The target is a helix-turn-helix protein, a member of a fold family best known for binding DNA. Its sequence, which may be one domain of a longer protein, is: MPRNSASPLPPEVAARLEMLGARIRDARLRRKFRQVDLATRTKLSRSTIEAIERGSPDTAIGAYARALWVMGLDREIDLIADTALDAEGAALEYQPGERRVRVRKGLDNDF

The binder is an antibody Fv, a VH domain paired with a VL domain, and the starting template is: VH: QVQLQQSGADLVRPGASVKLSCTASGFELEFRPMHWVKQRPEQGLEWIGRIFQYSGDIKYAPKFQDKATLTADTSSNTAYLQLSSLTSEDTAVYYCGRDRDLDSWGQGTTLTVSS VL: DIVMTQSQKLMSTSVGDRVSITCKASQIVYRKLAWYQQKPGQSPKPLIYLASPRDTGVPDRFTGSGSGTDFTLTINNVQSDDLADYFCLQYYNGIKTFGAGTKLELK

Predicted structure:
């Protein structure tokens, strides 16, 4: 039996996934979709939809993306690790001597 | 891929009604909110309302509450905008769009109301 | 209703310039702000959603920034093909509202 390659999540990360699952459930309920409706349209099992709505870390990210896509929320993924949003954070992390702005020439210049 | 094909230009008399159509391909219209937008050269873009056919939920901008009626037909994958009691103020281009962020637009329908 | 103000109705520019188009909301809309390009006789083309990500096929010289109430669309290295009207849209609440638009033209 192949080993599960996933390590146990830190509790705070697991909590964030649980909240994501709850928000996905709320989005489905706002649209008045039953879980079976979402399952049919995502081509996933109803049990997979239930796992997504619990925030299961063992459910593939592609399944989460399918659920979001059916509800028109998949583009929200583009905010995660967004270059523009993270570039400000990365600039605040850089210290003299560790990572000079010269490595960021493309990001420091207009494109 | 995702396309919204609107009905052709129309010329109508004041006081009449008209029904504009928007046919979707590449997705099932029933499960996505469909929006309508009015554009006039000097007044810009105005949101008319949206219909979510799956639940039957319809919302209108207050300005259009007594002017517009939104319907849809899931069997033909088509949304409709009906405009009643037409006046010259209804002369405009009308667009349909998908989802609250209008990520896809129809090509627009020119409506001319002329006496 | 949330009023969206684009204070510049007309902006003149030259090819190769950098142009910034602003949009201000009368209330916080967080990041629920989109930008559209419209050329004469055409429907609006989506450019930016969620204030900053680019829609498919949009060149990276278009950048969106801001959150809350103050938003900017920046066009770097303006090309003649970029001459168009530009509108913002807030989609935070149920009533959707647009800016009045900014026309970009060549000097």
């Amino acid at each position: 039996m192949p080993r599960n390659s996933a390590s146990p999540l830190p509790p705070e990360v697991a909590a964030r996934l649980e909240m994501l699952g709850a928000r996905i459930r709320d989005a489905r309920l706002r649209r008045k979709f039953r879980q079976v409706d979402l399952a049919t349209r995502t081509k996933l099992s109803r049990s997979t939809i239930e796992a997504i709505e619990r925030g299961s870390p063992d459910t593939a990210i592609g399944a989460y993306a399918r659920a979001l896509w059916v509800m028109g929320l998949d583009r929200e993924i583009d905010l995660i690790a967004d270059t523009a949003l993270d570039a400000e954070g990365a600039a605040l992390e850089y210290q003299p001597g560790e990572r000079r702005v010269r490595v960021r020439k493309g990001l420091d210049n207009d494109f | 891929q995702v396309q919204l094909q609107q009905s052709g230009a129309d010329l109508v008399r004041p006081g009449a009604s008209v029904k504009l159509s928007c046919t979707a391909s590449g997705f099932e219209l029933e499960f996505r909110p469909m929006h309508w937008v009015k554009q006039r050269p000097e007044q810009g873009l105005e949101w008319i309302g949206r219909i979510f056919q799956y639940s039957g939920d319809i919302k209108y901008a207050p300005k259009f509450q007594d002017k517009a009626t939104l319907t849809a037909d899931t069997s033909s994958n088509t949304a409709y905008l009906q405009l009643s009691s037409l006046t010259s103020e209804d002369t405009a281009v009308y667009y349909c769009g998908r989802d609250r962020d209008l990520d896809s637009w129809g090509q627009g329908t020119t409506l001319t109301v002329s006496s | 209703d949330i009023v969206m103000t684009q204070s510049q109705k007309l902006m003149s520019t030259s090819v190769g310039d950098r142009v910034s188009i602003t949009c201000k909301a009368s209330q916080i809309v967080y990041r629920k702000l989109a930008w559209y390009q419209q050329k004469p006789g055409q429907s609006p083309k989506p450019l930016i959603y969620l204030a900053s990500p680019r829609d498919t096929g949009v060149p990276d010289r278009f950048t969106g920034s801001g959150s809350g109430t103050d938003f900017t669309l920046t066009i770097n290295n303006v090309q003649s093909d970029d001459l168009a009207d530009y509108f913002c849209l807030q989609y935070y609440n149920g009533i959707k509202t647009f800016g009045a638009g900014t026309k970009l033209e060549l000097k």

Residues are numbered sequentially along each chain, not by an antibody scheme. The site lies mostly on helices, with a few loop residues. It mixes basic side chains (R31, K32, R41, R75), acidic ones (D37, E76, D78, D82) and nonpolar ones (F33, W69, V70, M71, L73, L79, L85). In the template, VH covers the F33 side and VL the E76 to L85 side, while R75 meets acids from both chains. Everything said here about structure and binding is computed; none of it has been measured.

What happens when VL Y49, a framework residue, becomes proline (Y49P)? In the template, Y49 rests against target R75 and D78 and hydrogen-bonds to D78. The calculation sees no real difference, so the template stays as it is. P49 makes no lasting contact, and VL D55 loses its salt bridge with R75, but VH D99 gains one. That new acid pairing may offset some of the loss, although VH R32 and R98 now sit near R75 with the same charge.

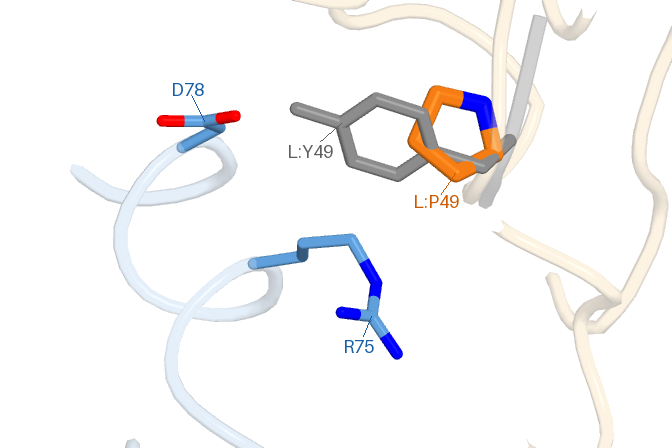
VL Y49P in close-up, with the old side chain gray, the new one orange and target residues R75 and D78 blue. These views use one predicted model apiece and draw its polar contacts as dashes; only those that persist from model to model count as bonds in the text.

What if three VH residues change together: F31Y and R32K in CDR-H1, and D103E in CDR-H3? F31 lies against target F33 and R41, R32 hydrogen-bonds to the backbone of W69, and D103 forms a salt bridge with R75. The mutant is disfavored by the calculation, and the template is kept. The model finds no arrangement it trusts, so new contacts cannot be read. All three swaps preserve general character, and nothing here shows which one matters.

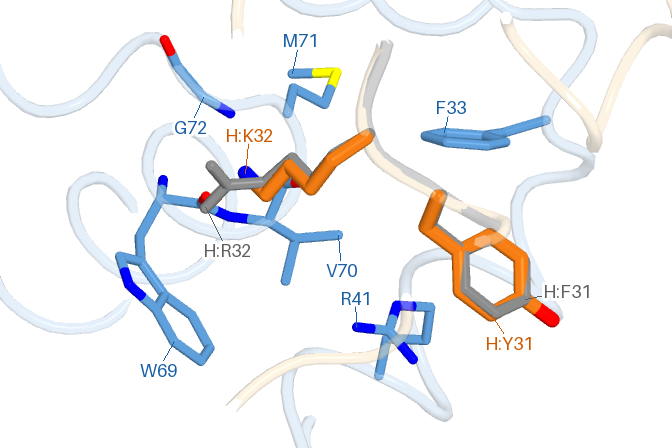
VH F31Y and R32K, with the mutant laid onto the earlier design's pose, near target residues F33, R41, W69, V70, M71 and G72.

Does VL D55 in CDR-L2 need its charge? The change is D55V, and D55 forms a salt bridge with target R75. The modelled interaction is essentially unchanged, and the template carries on without the change. V55 has no charge to pair with R75 and only grazes it. Since VH D101 and D103 also pair with R75 in the template, this one acid may be partly redundant.

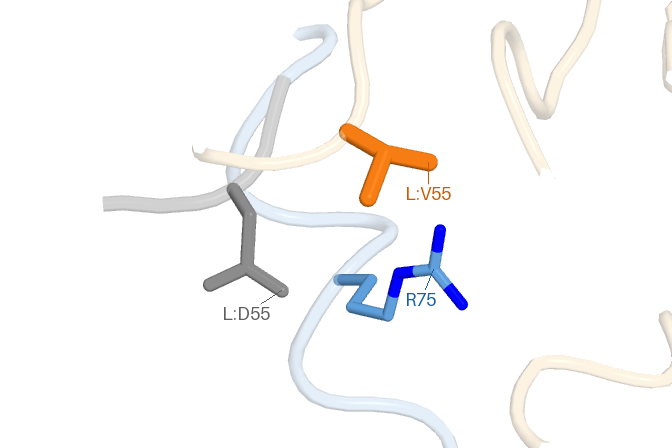
VL D55V beside target residue R75.

How does the site respond to F52V in CDR-H2 of VH, where F52 covers target R31 and F33? The modelled interaction gets weaker, and F52 stays in the template. V52 holds no steady contact. Its neighbors shift: E30 replaces E28 as the salt-bridge partner of R41, Y54 touches D37, and D103 rests on R75. These gains do not make up the difference, probably because valine is too small to replace the phenyl ring.

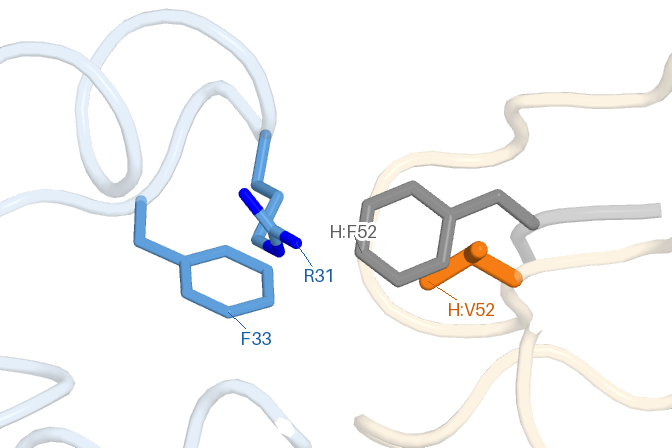
VH F52V with target residues R31 and F33.

What does R32Y do by itself in CDR-H1 of VH? The template's R32 hydrogen-bonds to the backbone of target W69. This single change is strongly disfavored by the calculation, so R32 remains. The complex can no longer be modelled with assurance, and Y32 has no contacts worth quoting. Tyrosine is aromatic and uncharged, and is probably a poor stand-in for a long, basic arginine.

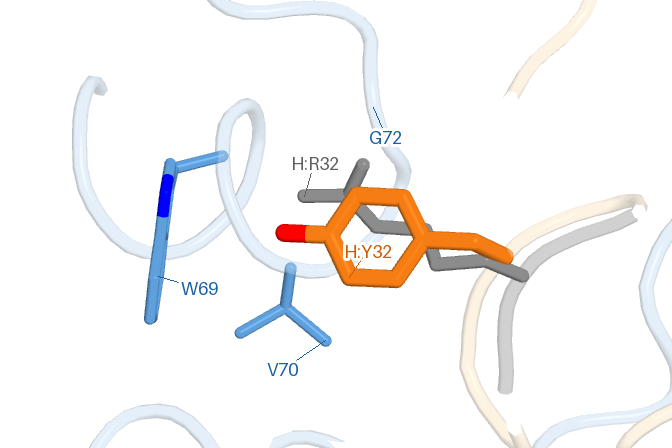
VH R32Y, with the mutant laid onto the earlier design's pose, near target residues W69, V70 and G72.

Is one carbon of side-chain length important at VH position 28? The change is E28D in CDR-H1, where E28 forms a salt bridge with target R41. The calculation scores the two as near equals, and the template keeps E28. D28 makes no steady contact, perhaps because the shorter acid falls short of R41. Losing this salt bridge appears to cost little.

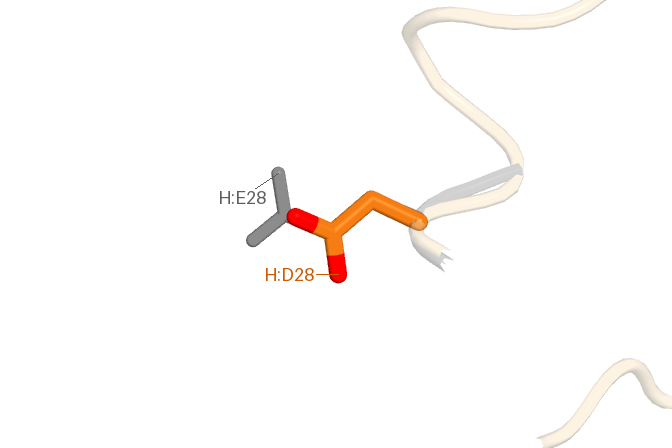
VH E28D, with the old binder laid onto the new pose; no target residue is close enough to be drawn.

What about more bulk and less charge, with E28L, F31W and F52Y in VH and S52Y in CDR-L2 of VL? E28 pairs with target R41, F31 touches F33 and R41, F52 covers R31 and F33, and VL S52 makes only slight contact with D82. The mutant is disfavored by the calculation and is set aside. No trusted pose emerges, so the contacts cannot explain the result or divide it among the four changes.

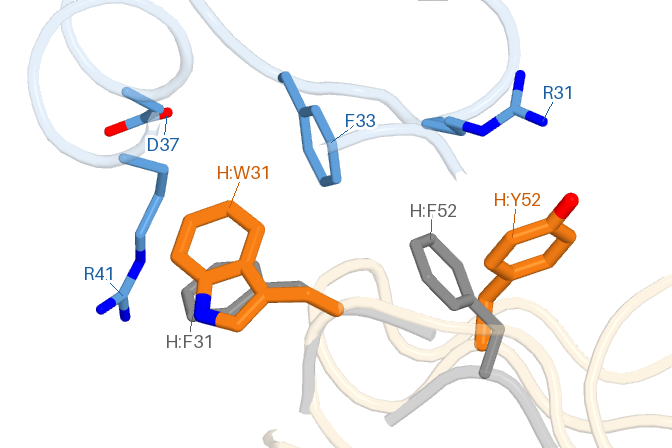
VH F31W and F52Y with target residues R31, F33, D37 and R41.

Can a greasy but non-aromatic side chain serve at VH position 54? The change is Y54L in CDR-H2, where Y54 lies against target F33 and hydrogen-bonds to D37. The modelled interaction gets much weaker, and the template is unchanged. The pose is no longer reliable. Leucine lacks both the ring and the hydroxyl, so this mutant alone cannot say which is missed.

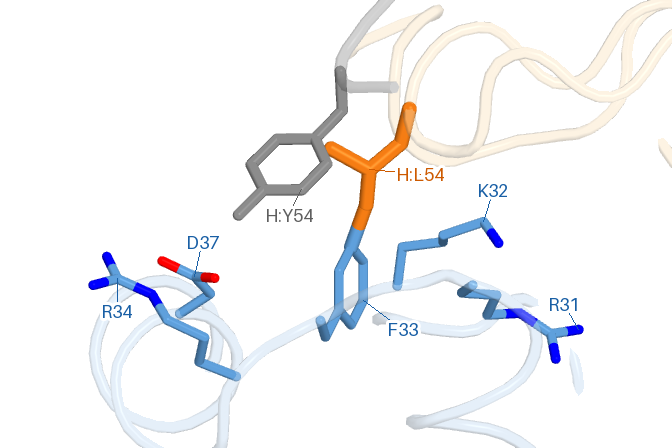
VH Y54L with target residues R31, K32, F33, R34 and D37.

What if only the hydroxyl goes, with Y54F at the same VH position? Y54 still has its contact with target F33 and its hydrogen bond to D37 to lose. This mutant is favored by the calculation, and F54 enters the template. The new ring touches both F33 and D37, without the hydrogen bond. Set beside Y54L, this suggests that the aromatic ring is what counts here.

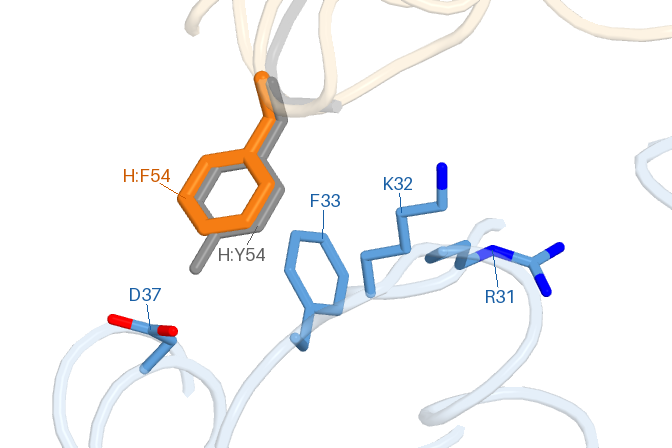
VH Y54F, with the old binder laid onto the new pose, near target residues R31, K32, F33 and D37.

How does the updated template take H35Y, F52E and D57S in VH together with L50N in VL? H35 makes faint contact with target F111, F52 covers R31, F33 and F111, D57 hydrogen-bonds to N109, and VL L50 rests on E76 and L79. The modelled interaction gets weaker, and none of the four is carried forward. The three new VH residues hold no steady contacts, while N50 hydrogen-bonds to E76 and still touches L79. Losing the ring at position 52 may contribute, since F52V was also disfavored, but the shares cannot be separated.

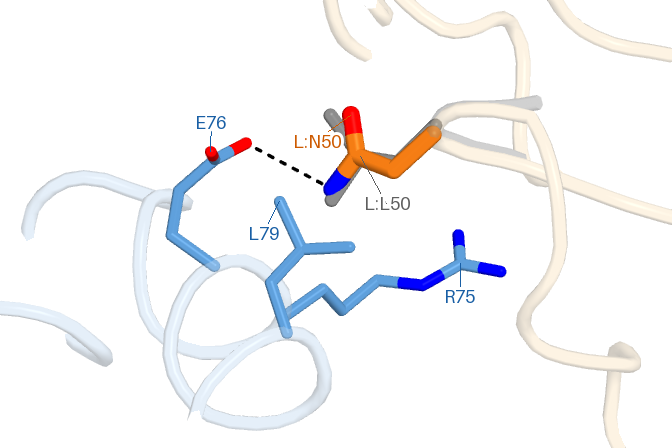
VL L50N with target residues R75, E76 and L79.

What do F31I, L102I and D103T in VH do alongside D55E in VL? F31 touches target F33 and R41, L102 has no steady contact, and D103 and VL D55 both form salt bridges with R75. The combination is favored by the calculation, and all four changes join the template. I31 keeps both of its predecessor's partners, T103 rests on R75 without a charge, and E55 preserves the salt bridge. Isoleucine is still nonpolar, which probably suits F33, but the gain belongs to the set and not to any one member.

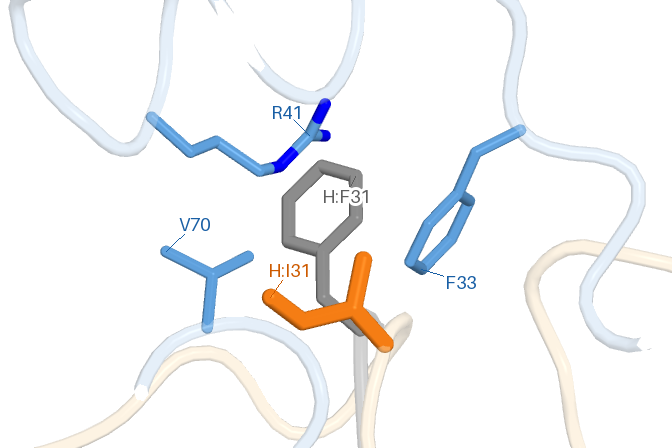
VH F31I with target residues F33, R41 and V70.

Now F54E in VH is combined with Y30I and R31Y in CDR-L1 of VL; what follows? F54 lies against target F33 and D37, VL Y30 touches G97, and VL R31 covers L85. The mutant is strongly disfavored by the calculation, and the template stands. No dependable pose remains. A glutamate at position 54 would bring negative charge toward D37, a plausible source of trouble, though the VL changes may share the blame.

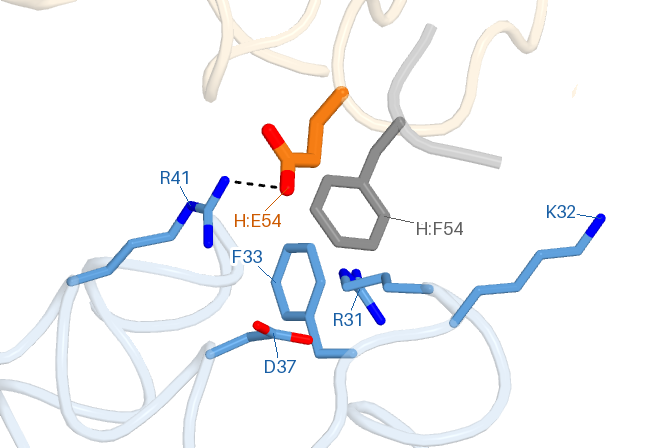
VH F54E with target residues R31, K32, F33, D37 and R41.

And if VL position 30 changes alone, as Y30L? Y30 sits in CDR-L1 against target G97. The calculation barely distinguishes mutant from template, and Y30 is retained. L30 makes no steady contact, so the touch on G97 seems to add little to the modelled binding.

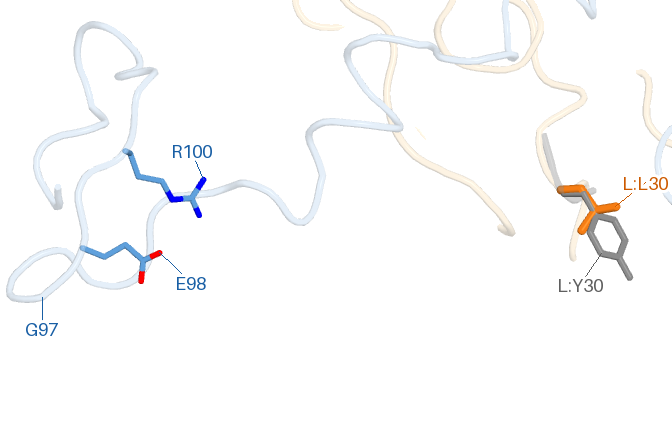
VL Y30L with target residues G97, E98 and R100.

What becomes of the interface with E30D and P33F in CDR-H1 and R100Y in CDR-H3, all in VH? E30 only brushes target R41, P33 touches F111, and R100 contacts F111 and hydrogen-bonds to the backbone of D110. The modelled interaction gets stronger, and the template takes on all three. D30 now forms a salt bridge with R41, F33 lightly meets R31, and Y100 hydrogen-bonds to R31 while resting on G72 and L73. Contacts move from the end of the target chain to its helical region, which may help, but the three effects are not separated.

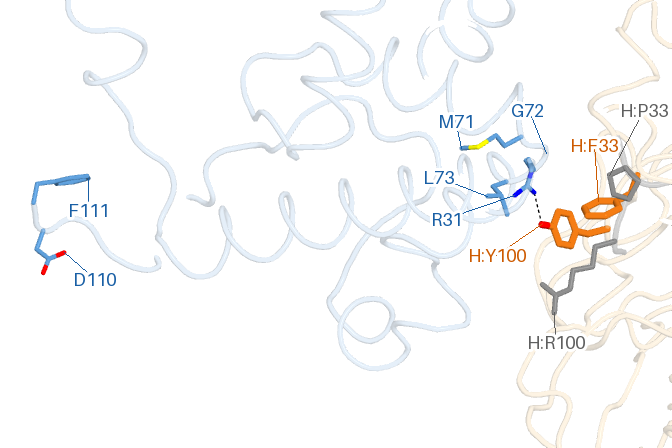
VH R100Y and P33F with target residues R31, M71, G72, L73, D110 and F111.

How do I31D, F54M and D101Y in VH fare with R31K in VL? I31 touches target F33 and R41, F54 lies against F33 and D37, D101 forms a salt bridge with R75, and VL R31 covers L85. The calculation strongly disfavors this mutant, and the template is left alone. The pose cannot be trusted. An aspartate could in principle attract R41, but it gives up nonpolar contact with F33, and several other contacts change at once, so no single cause stands out.

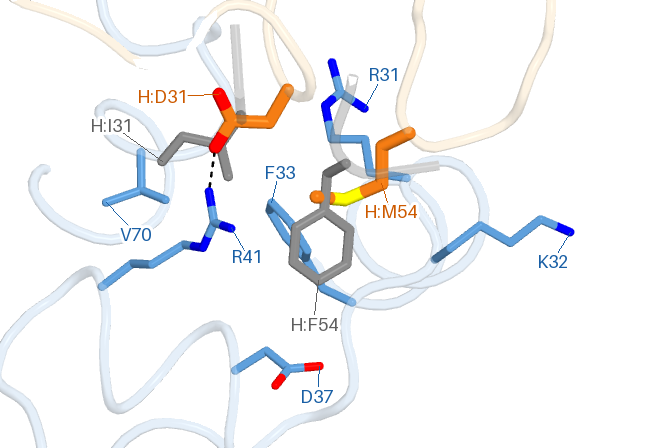
VH F54M and I31D with target residues R31, K32, F33, D37, R41 and V70.

Could a polar side chain do the work of VH F54? The change is F54Q, again replacing the ring that meets target F33 and D37. The mutant is disfavored by the calculation, and F54 stays. Q54 hydrogen-bonds to the backbone of K32 and still touches F33, but nearby F52 loses its own contact with F33. One new hydrogen bond apparently does not repay the loss of an aromatic ring.

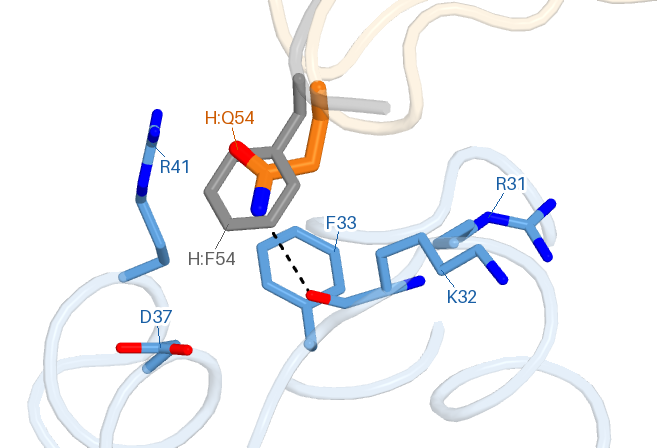
VH F54Q with target residues R31, K32, F33, D37 and R41.

Finally, what do R32Y, F33M and D101N in VH do with Y49R in VL? R32 hydrogen-bonds to the backbone of target W69, F33 lightly meets R31, D101 forms a salt bridge with R75, and VL Y49 contacts R75 and D78. The modelled interaction gets far weaker, and the template is not altered. Here the contacts can be read: Y32 still hydrogen-bonds to the W69 backbone and M33 has no steady partner. N101 keeps only a hydrogen bond to R75, while R49 pairs with D78 but crowds R75 with like charge. VL K32 also loses its salt bridge with E76. Weaker charge pairing around R75 is a likely contributor, not a proven one.

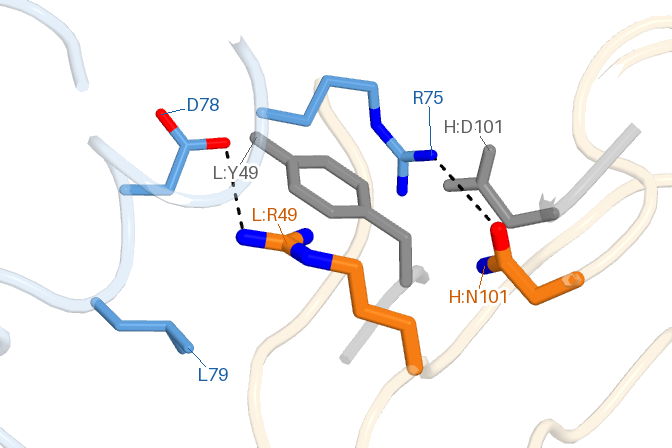
VL Y49R and VH D101N with target residues R75, D78 and L79.

The last template is therefore the overall best, and the calculation favors it by a large margin over the start. It carries E30D, F31I, P33F, Y54F, R100Y, L102I and D103T in VH, and D55E in VL: VH: QVQLQQSGADLVRPGASVKLSCTASGFELDIRFMHWVKQRPEQGLEWIGRIFQFSGDIKYAPKFQDKATLTADTSSNTAYLQLSSLTSEDTAVYYCGRDYDITSWGQGTTLTVSS VL: DIVMTQSQKLMSTSVGDRVSITCKASQIVYRKLAWYQQKPGQSPKPLIYLASPRETGVPDRFTGSGSGTDFTLTINNVQSDDLADYFCLQYYNGIKTFGAGTKLELK

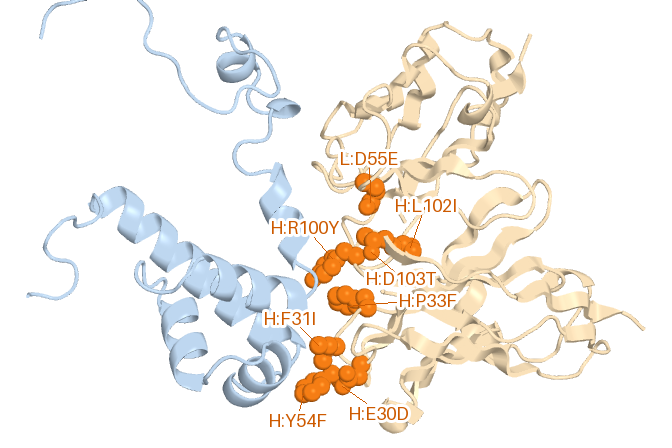
The whole final complex, with the target pale blue, the binder pale orange, and the side chains that differ from the start shown as orange spheres.

What, then, does this target want from a binder? The predictions favor nonpolar, largely aromatic cover over F33. VH position 54 gives the clearest lesson: phenylalanine beats tyrosine, while leucine and glutamine alone are disfavored, as are the sets containing glutamate or methionine. VH F52 also looks worth keeping, since valine alone weakens the modelled interaction and the sets with tyrosine or glutamate fare no better. At VH 31, isoleucine belongs to a favored set, while tyrosine, tryptophan and aspartate appear only in disfavored ones.

VH R32 is the other position to protect. Tyrosine alone is strongly disfavored, and a set with lysine also loses ground. Tyrosine can even keep the hydrogen bond to the W69 backbone in a strongly disfavored set, so that bond is not the whole story.

Basic R75 calls for acidic partners, and the final design supplies VH D101 and VL E55. No single acid is shown to be essential: VL D55V is neutral, and D103T sits in a favored set. Both sets that replace D101 are strongly disfavored, so keeping it is prudent. R41 likewise accepts acids at VH 28 and 30, though E28D costs little. VH Y100, facing R31, G72 and L73, is promising but arrived with two other changes.

On the VL side, L50 and P53 cover L79, R31 covers L85, and K32 pairs with E76, but no change tests any of these cleanly. Y49 and Y30 tolerate single replacements by proline and leucine. The things to avoid, as far as the predictions go, are losing the ring at VH 54, shrinking VH F52, replacing VH R32, and placing positive charge beside R75.